# Fitting a minibinder to an endolysin

Let's begin with a tryptophan. It sits in a loop between a glycine and a leucine, the bulkiest side chain in the region we are visiting. It belongs to our target, an endolysin, one of the enzymes phages use to cut bacterial cell walls.

Here is the target: MARVQFKQRESTDAIFVHCSATKPSQNVGVREIRQWHKEQGWLDVGYHFIIKRDGTVEAGRDEMAVGSHAKGYNHNSIGVCLVGGIDDKGKFDANFTPAQMQSLRSLLVTLLAKYEGAVLRAHHEVAPKACPSFDLKRWWEKNELVTSDRG

And here is our starting minibinder, 65 residues long: QDIVLYADEFEDEDLNDEKDIETIKEFYRKIMAFSGLPSPDENLSPEEKLKYIRRYLQRLLEEQQ

Every structure and every verdict on binding here is predicted by computer, and none is measured. We compare each design with the best so far, which we call the template. Mutations are always in the binder, and that tryptophan is the target's W42. At the outset, the prediction cannot place the binder on the target with confidence.

## The binder's first strand and its surroundings

Design 1 combines Q1->M at the binder's tip with E9->K and D12->L in the loop after its first strand, and predicted binding is about the same. Acidic side chains are removed, but neither version docks reliably, so we have no contacts to compare.

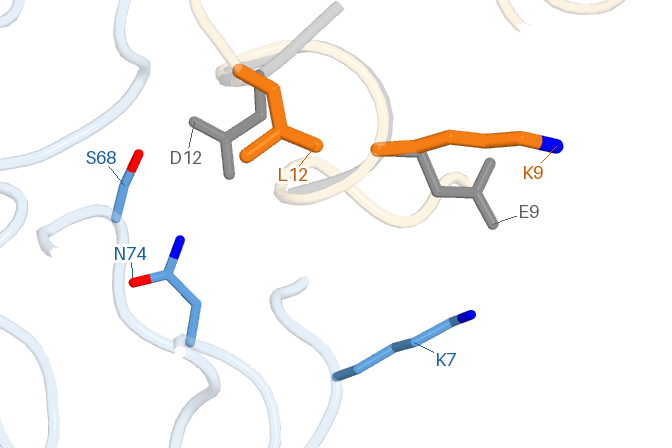
D12->L and E9->K with target K7, S68 and N74; in the close-ups, old side chains are gray, new ones orange and target residues blue. The close-ups each come from a single predicted structure, whose polar contacts are dashed; the discussion ignores those that don't recur across predictions.

Design 2, D2->E, ranks level with the template. This strand position keeps its charge and gains a methylene, and the binder's placement stays uncertain.

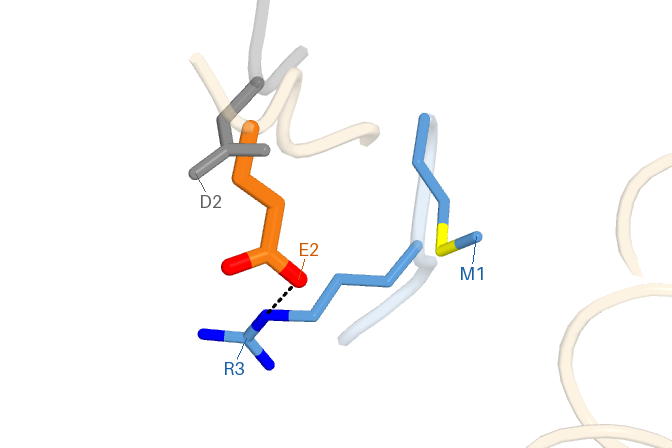
D2->E with target M1 and R3.

Design 3 brings A7->M in the loop and L57->I and E62->R in the second helix, and it comes out behind in the prediction. Without a trustworthy complex, contacts cannot tell us why.

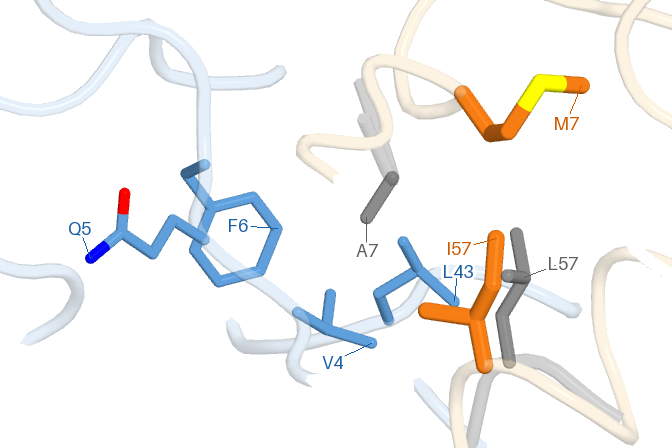
A7->M and L57->I with target V4, Q5, F6 and L43.

With Y6->D, D41->A and L61->A, design 4 leaves the prediction essentially unchanged. The strand loses a ring, and a loop and the second helix are trimmed, but no definite binding mode appears.

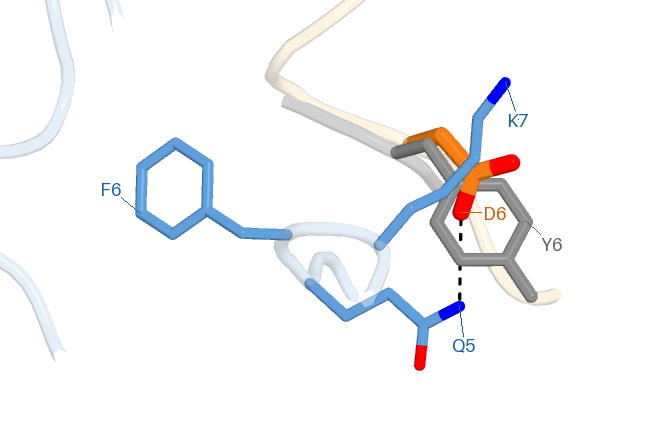
Y6->D with target Q5, F6 and K7.

Design 5 tries Q1->A and ties in the prediction. Shortening the first side chain does nothing to settle the binder.

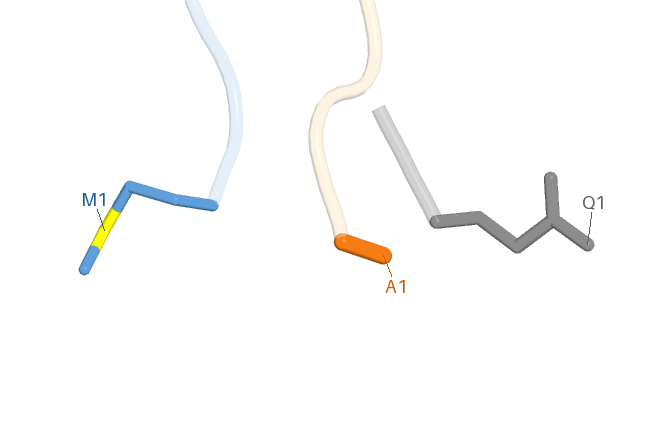
Q1->A with target M1.

In design 6, Q1->Y, L5->E and E11->I bring no appreciable predicted change. The strand gains a charge and the loop loses one, with docking still unresolved. Ties like these say little about what a bound interface tolerates.

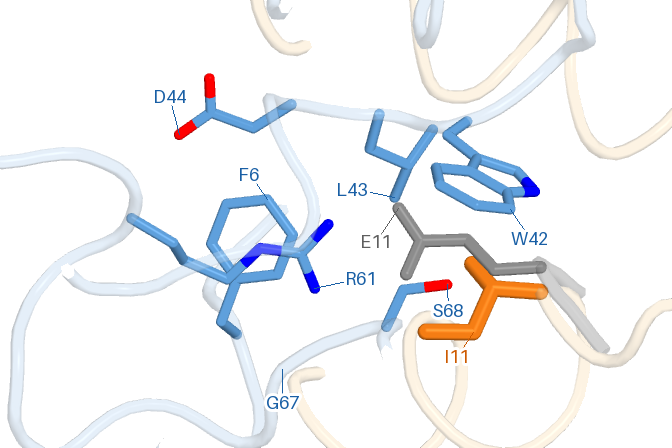
E11->I with target F6, W42, L43, D44, R61, G67 and S68.

Design 7 makes the single mutation I3->L and is predicted to bind more tightly. Now we have a credible complex. The binder's L3 hydrogen-bonds, backbone to backbone, with target M1 and R3, and rests against target A2. That is strand pairing. Leucine branches one carbon farther from the backbone than isoleucine and may fit better here, though we have no reliable earlier structure to check. This becomes the template.

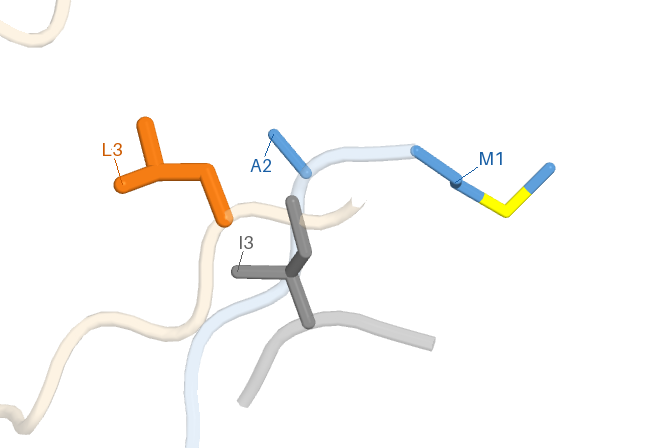
I3->L with target M1 and A2.

## The loop and helices around the strand

Design 8 adds D12->M, T23->I and L60->V, for a predicted gain. The binder's D12 had hydrogen bonds to target S68, N74 and K71, while methionine only grazes W42. Position 23, in the first helix, stays clear of the target, and V60 covers target A2, R3 and V4 as leucine did.

Nearby, the binder's D8 trades its salt bridge with target K7 for a hydrogen bond to that residue's backbone. Binder E9 settles against K7 and binder Y56 against target A2, while binder Q58 loses its bonds to the backbone of target K38 and W42. The rearrangement may explain the gain, but no single mutation can claim it. All three go into the template.

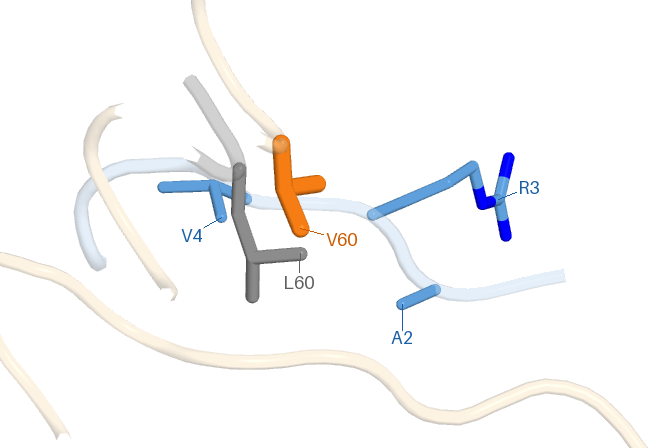
L60->V with target A2, R3 and V4.

Design 9, with L3->Y, A7->L and L61->V, ranks far worse. In the template, L3 pairs with the target's strand, A7 bonds to the backbone of target Q5 and nestles against F6 and L43, and L61 also meets L43. The mutant no longer docks convincingly. Larger side chains at 3 and 7 could crowd the pairing, though the valine may contribute too.

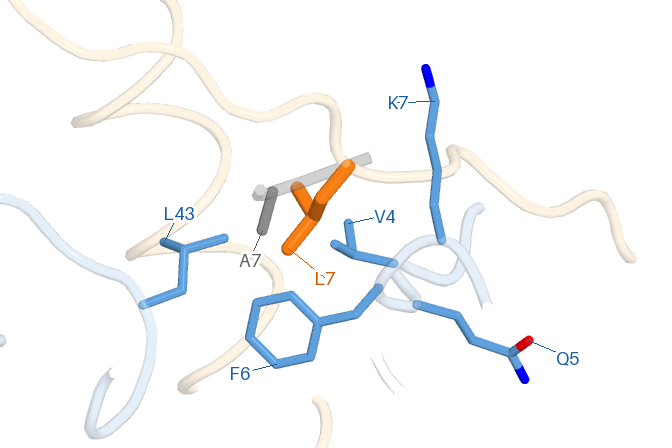
A7->L with target V4, Q5, F6, K7 and L43.

E11->M, alone in design 10, is predicted to diminish binding sharply. The binder's glutamate lies against target W42 and S68, hydrogen-bonds with W42 and forms a salt bridge with target R61. Methionine has similar reach but no charge, and the complex becomes uncertain. I read this as a need for the carboxylate.

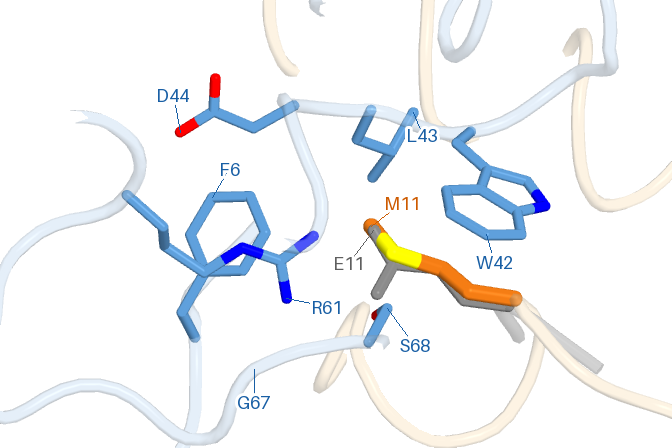
E11->M with target F6, W42, L43, D44, R61, G67 and S68.

Design 11 takes D2->I, L57->E and Q58->L, and the predicted loss is large. The binder's D2 was hydrogen-bonded to the backbone of target M1, its L57 touched target V4 and L43, and its Q58 leaned on L43. No dependable placement survives. Putting a charge against those greasy residues is a plausible cause, although the other mutations also remove polar groups.

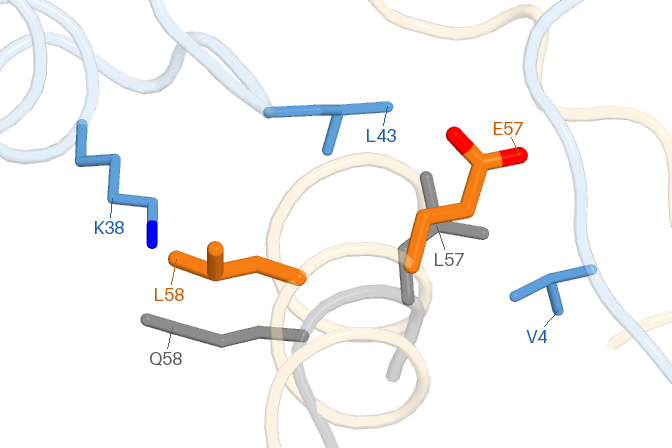
L57->E and Q58->L with target V4, K38 and L43.

For design 12 we have L3->F, L5->A and E11->K, and it comes out far behind in the prediction. The binder still docks, but its strand pairing frays. F3 keeps target A2 and R3 and loses the backbone bond to M1. A5 keeps its bond to target Q5 but lets go of R3 and V4. K11 merely brushes W42, and its positive charge would suit target R61 poorly. The binder's D8 leaves target K7 and V66 for W42 and R61, apparently without making up the difference.

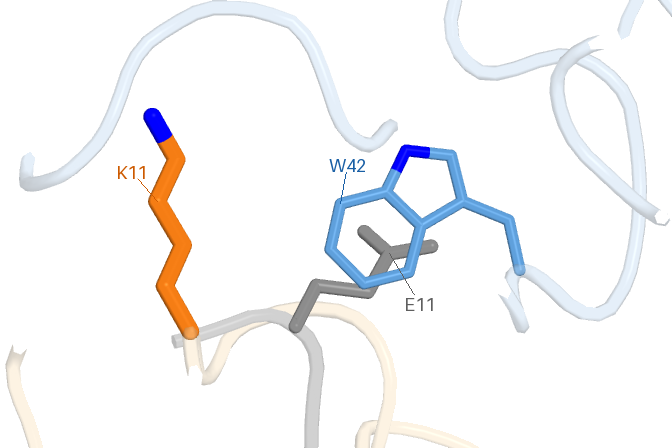
E11->K with target W42, the old binder overlaid on the new pose.

## The helix face at target V4 and L43

Design 13 introduces K25->E, L57->I and L61->A, and is predicted to boost binding substantially. Position 25, in the first helix, has no lasting contact with the target before or after. I57 keeps target V4 and L43, and A61 still touches L43. The binder's E11 gains a hydrogen bond to the backbone of L43, while its Q58 leaves L43 and bonds again to the backbone of W42.

Perhaps a slimmer helix face seats the target's loop better, but we cannot separate the mutations. Notice that L57->I and L61->A each appeared earlier, in different company and on a template that did not dock reliably, with no predicted benefit. Context seems to matter. We carry all three forward.

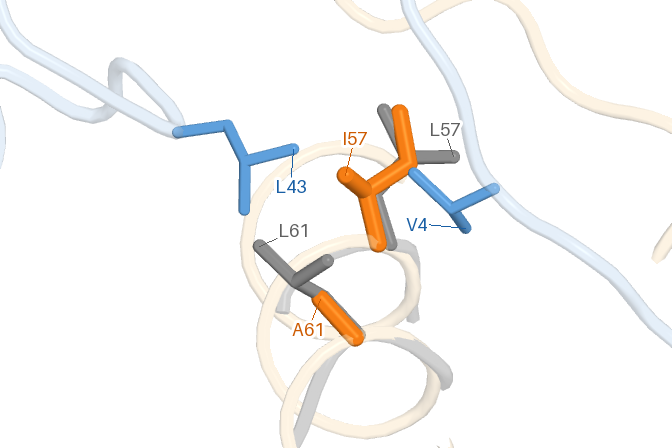
L57->I and L61->A with target V4 and L43.

## Around target K7 and W42

Design 14, carrying A7->G, D8->E and R54->L, is predicted to bind much more weakly. The binder's A7 sat against target F6 and L43, its D8 touched F6, K7 and V66 and bonded to the K7 backbone, and its R54 lay on target G41. The mutant has no well-defined position. Glycine gives up a methyl and loosens the loop, and glutamate may overshoot the backbone bond, but any of the three could be responsible.

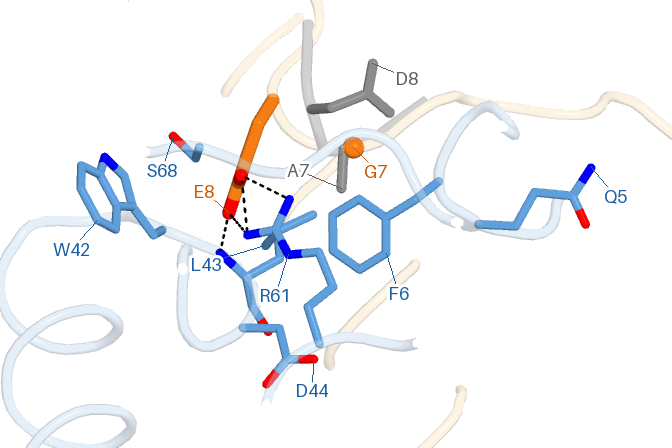
D8->E and A7->G with target Q5, F6, W42, L43, D44, R61 and S68.

Q1->M, E9->K and Y56->E make up design 15, a large predicted loss. The binder's first residue goes from glancing contact with target M1 to a backbone hydrogen bond. But position 9 loses its packing and salt bridge with target K7, unsurprisingly for lysine facing lysine, and position 56 comes away from target A2. Those losses probably outweigh the new bond.

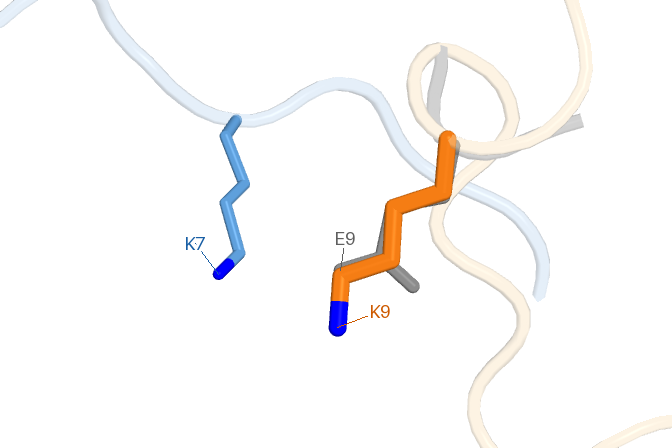
E9->K with target K7.

Design 16 tests L5->M, Y6->F and E9->A, and ranks much worse. The binder's M5 retains backbone bonds to target R3 and Q5 but loses its contact with V4. Its F6 lies along target Q5 and K7 just as tyrosine did. A9 no longer engages K7, and binder E11 drops a hydrogen bond to target S68. The missing salt bridge is again a suspect, though never tested alone.

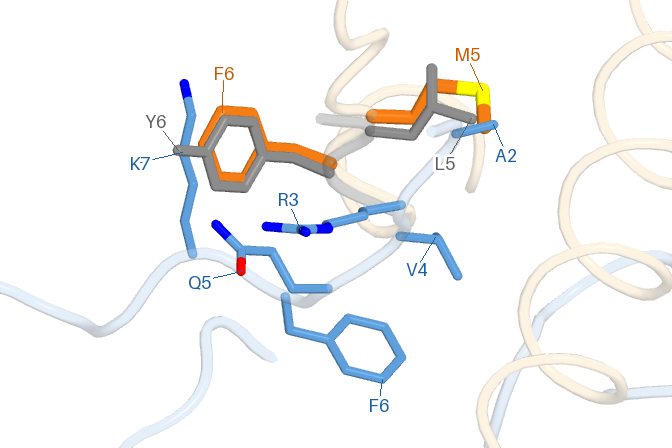
L5->M and Y6->F with target A2, R3, V4, Q5, F6 and K7.

Design 17 has L5->H, E11->D and A61->G, and falls far behind in the prediction. Confidence in the complex disappears. Histidine puts a polar ring where leucine met target V4, and glycine removes the methyl touching target L43. Aspartate keeps the charge at 11 but may be too short to reach target R61, S68 and the L43 backbone together. Each is a reasonable suspect.

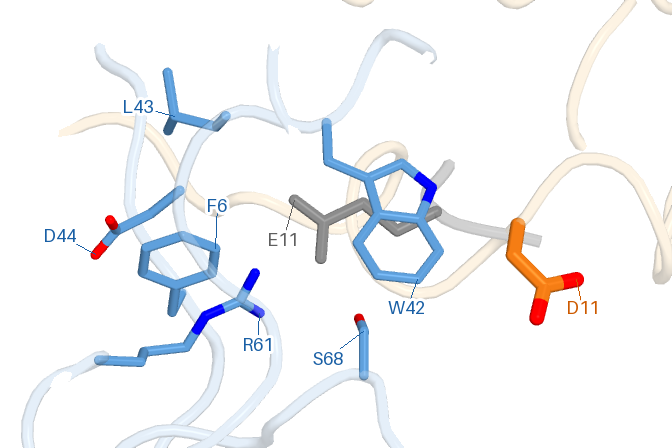
E11->D with target F6, W42, L43, D44, R61 and S68, the variant overlaid on the earlier design's pose.

## What this target wants

The best overall is design 13: QDLVLYADEFEMEDLNDEKDIEIIEEFYRKIMAFSGLPSPDENLSPEEKLKYIRRYIQRVAEEQQ

It carries I3->L, D12->M, T23->I, K25->E, L57->I, L60->V and L61->A. It is predicted to bind far better than the start, with a confidently modelled interface.

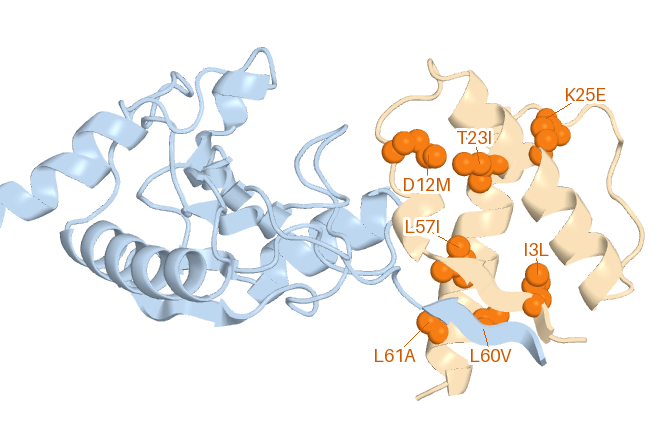
The whole final complex, with the target pale blue, the binder pale orange and side chains that differ from the start as orange spheres.

The predictions favor a binder that pairs its backbone with the target's first strand, from M1 to Q5, through binder positions 3, 5 and 7. They favor leucine at 3, the one gain traced to a single mutation, with leucine at 5 and alanine at 7. Designs with aromatics at 3, or with either a larger residue or glycine at 7, rank worse, though always alongside other mutations.

In the following loop, they favor acids: D8 at the backbone of target K7, E9 at its charge, and D14 opposite target K71, a modelled pairing that was never varied. The clearest case is glutamate at 11, lying against W42 and reaching target R61, S68 and the L43 backbone.

On the second helix, they favor compact nonpolar residues, I57, V60 and A61, over target A2, V4 and L43, with Y56 beside A2 and Q58 bonding to the W42 backbone. Judging mostly from combined mutations, the things to avoid are acids on that nonpolar face, lysine at 9 or 11, and any change that removes or shortens the glutamate beside the target's tryptophan.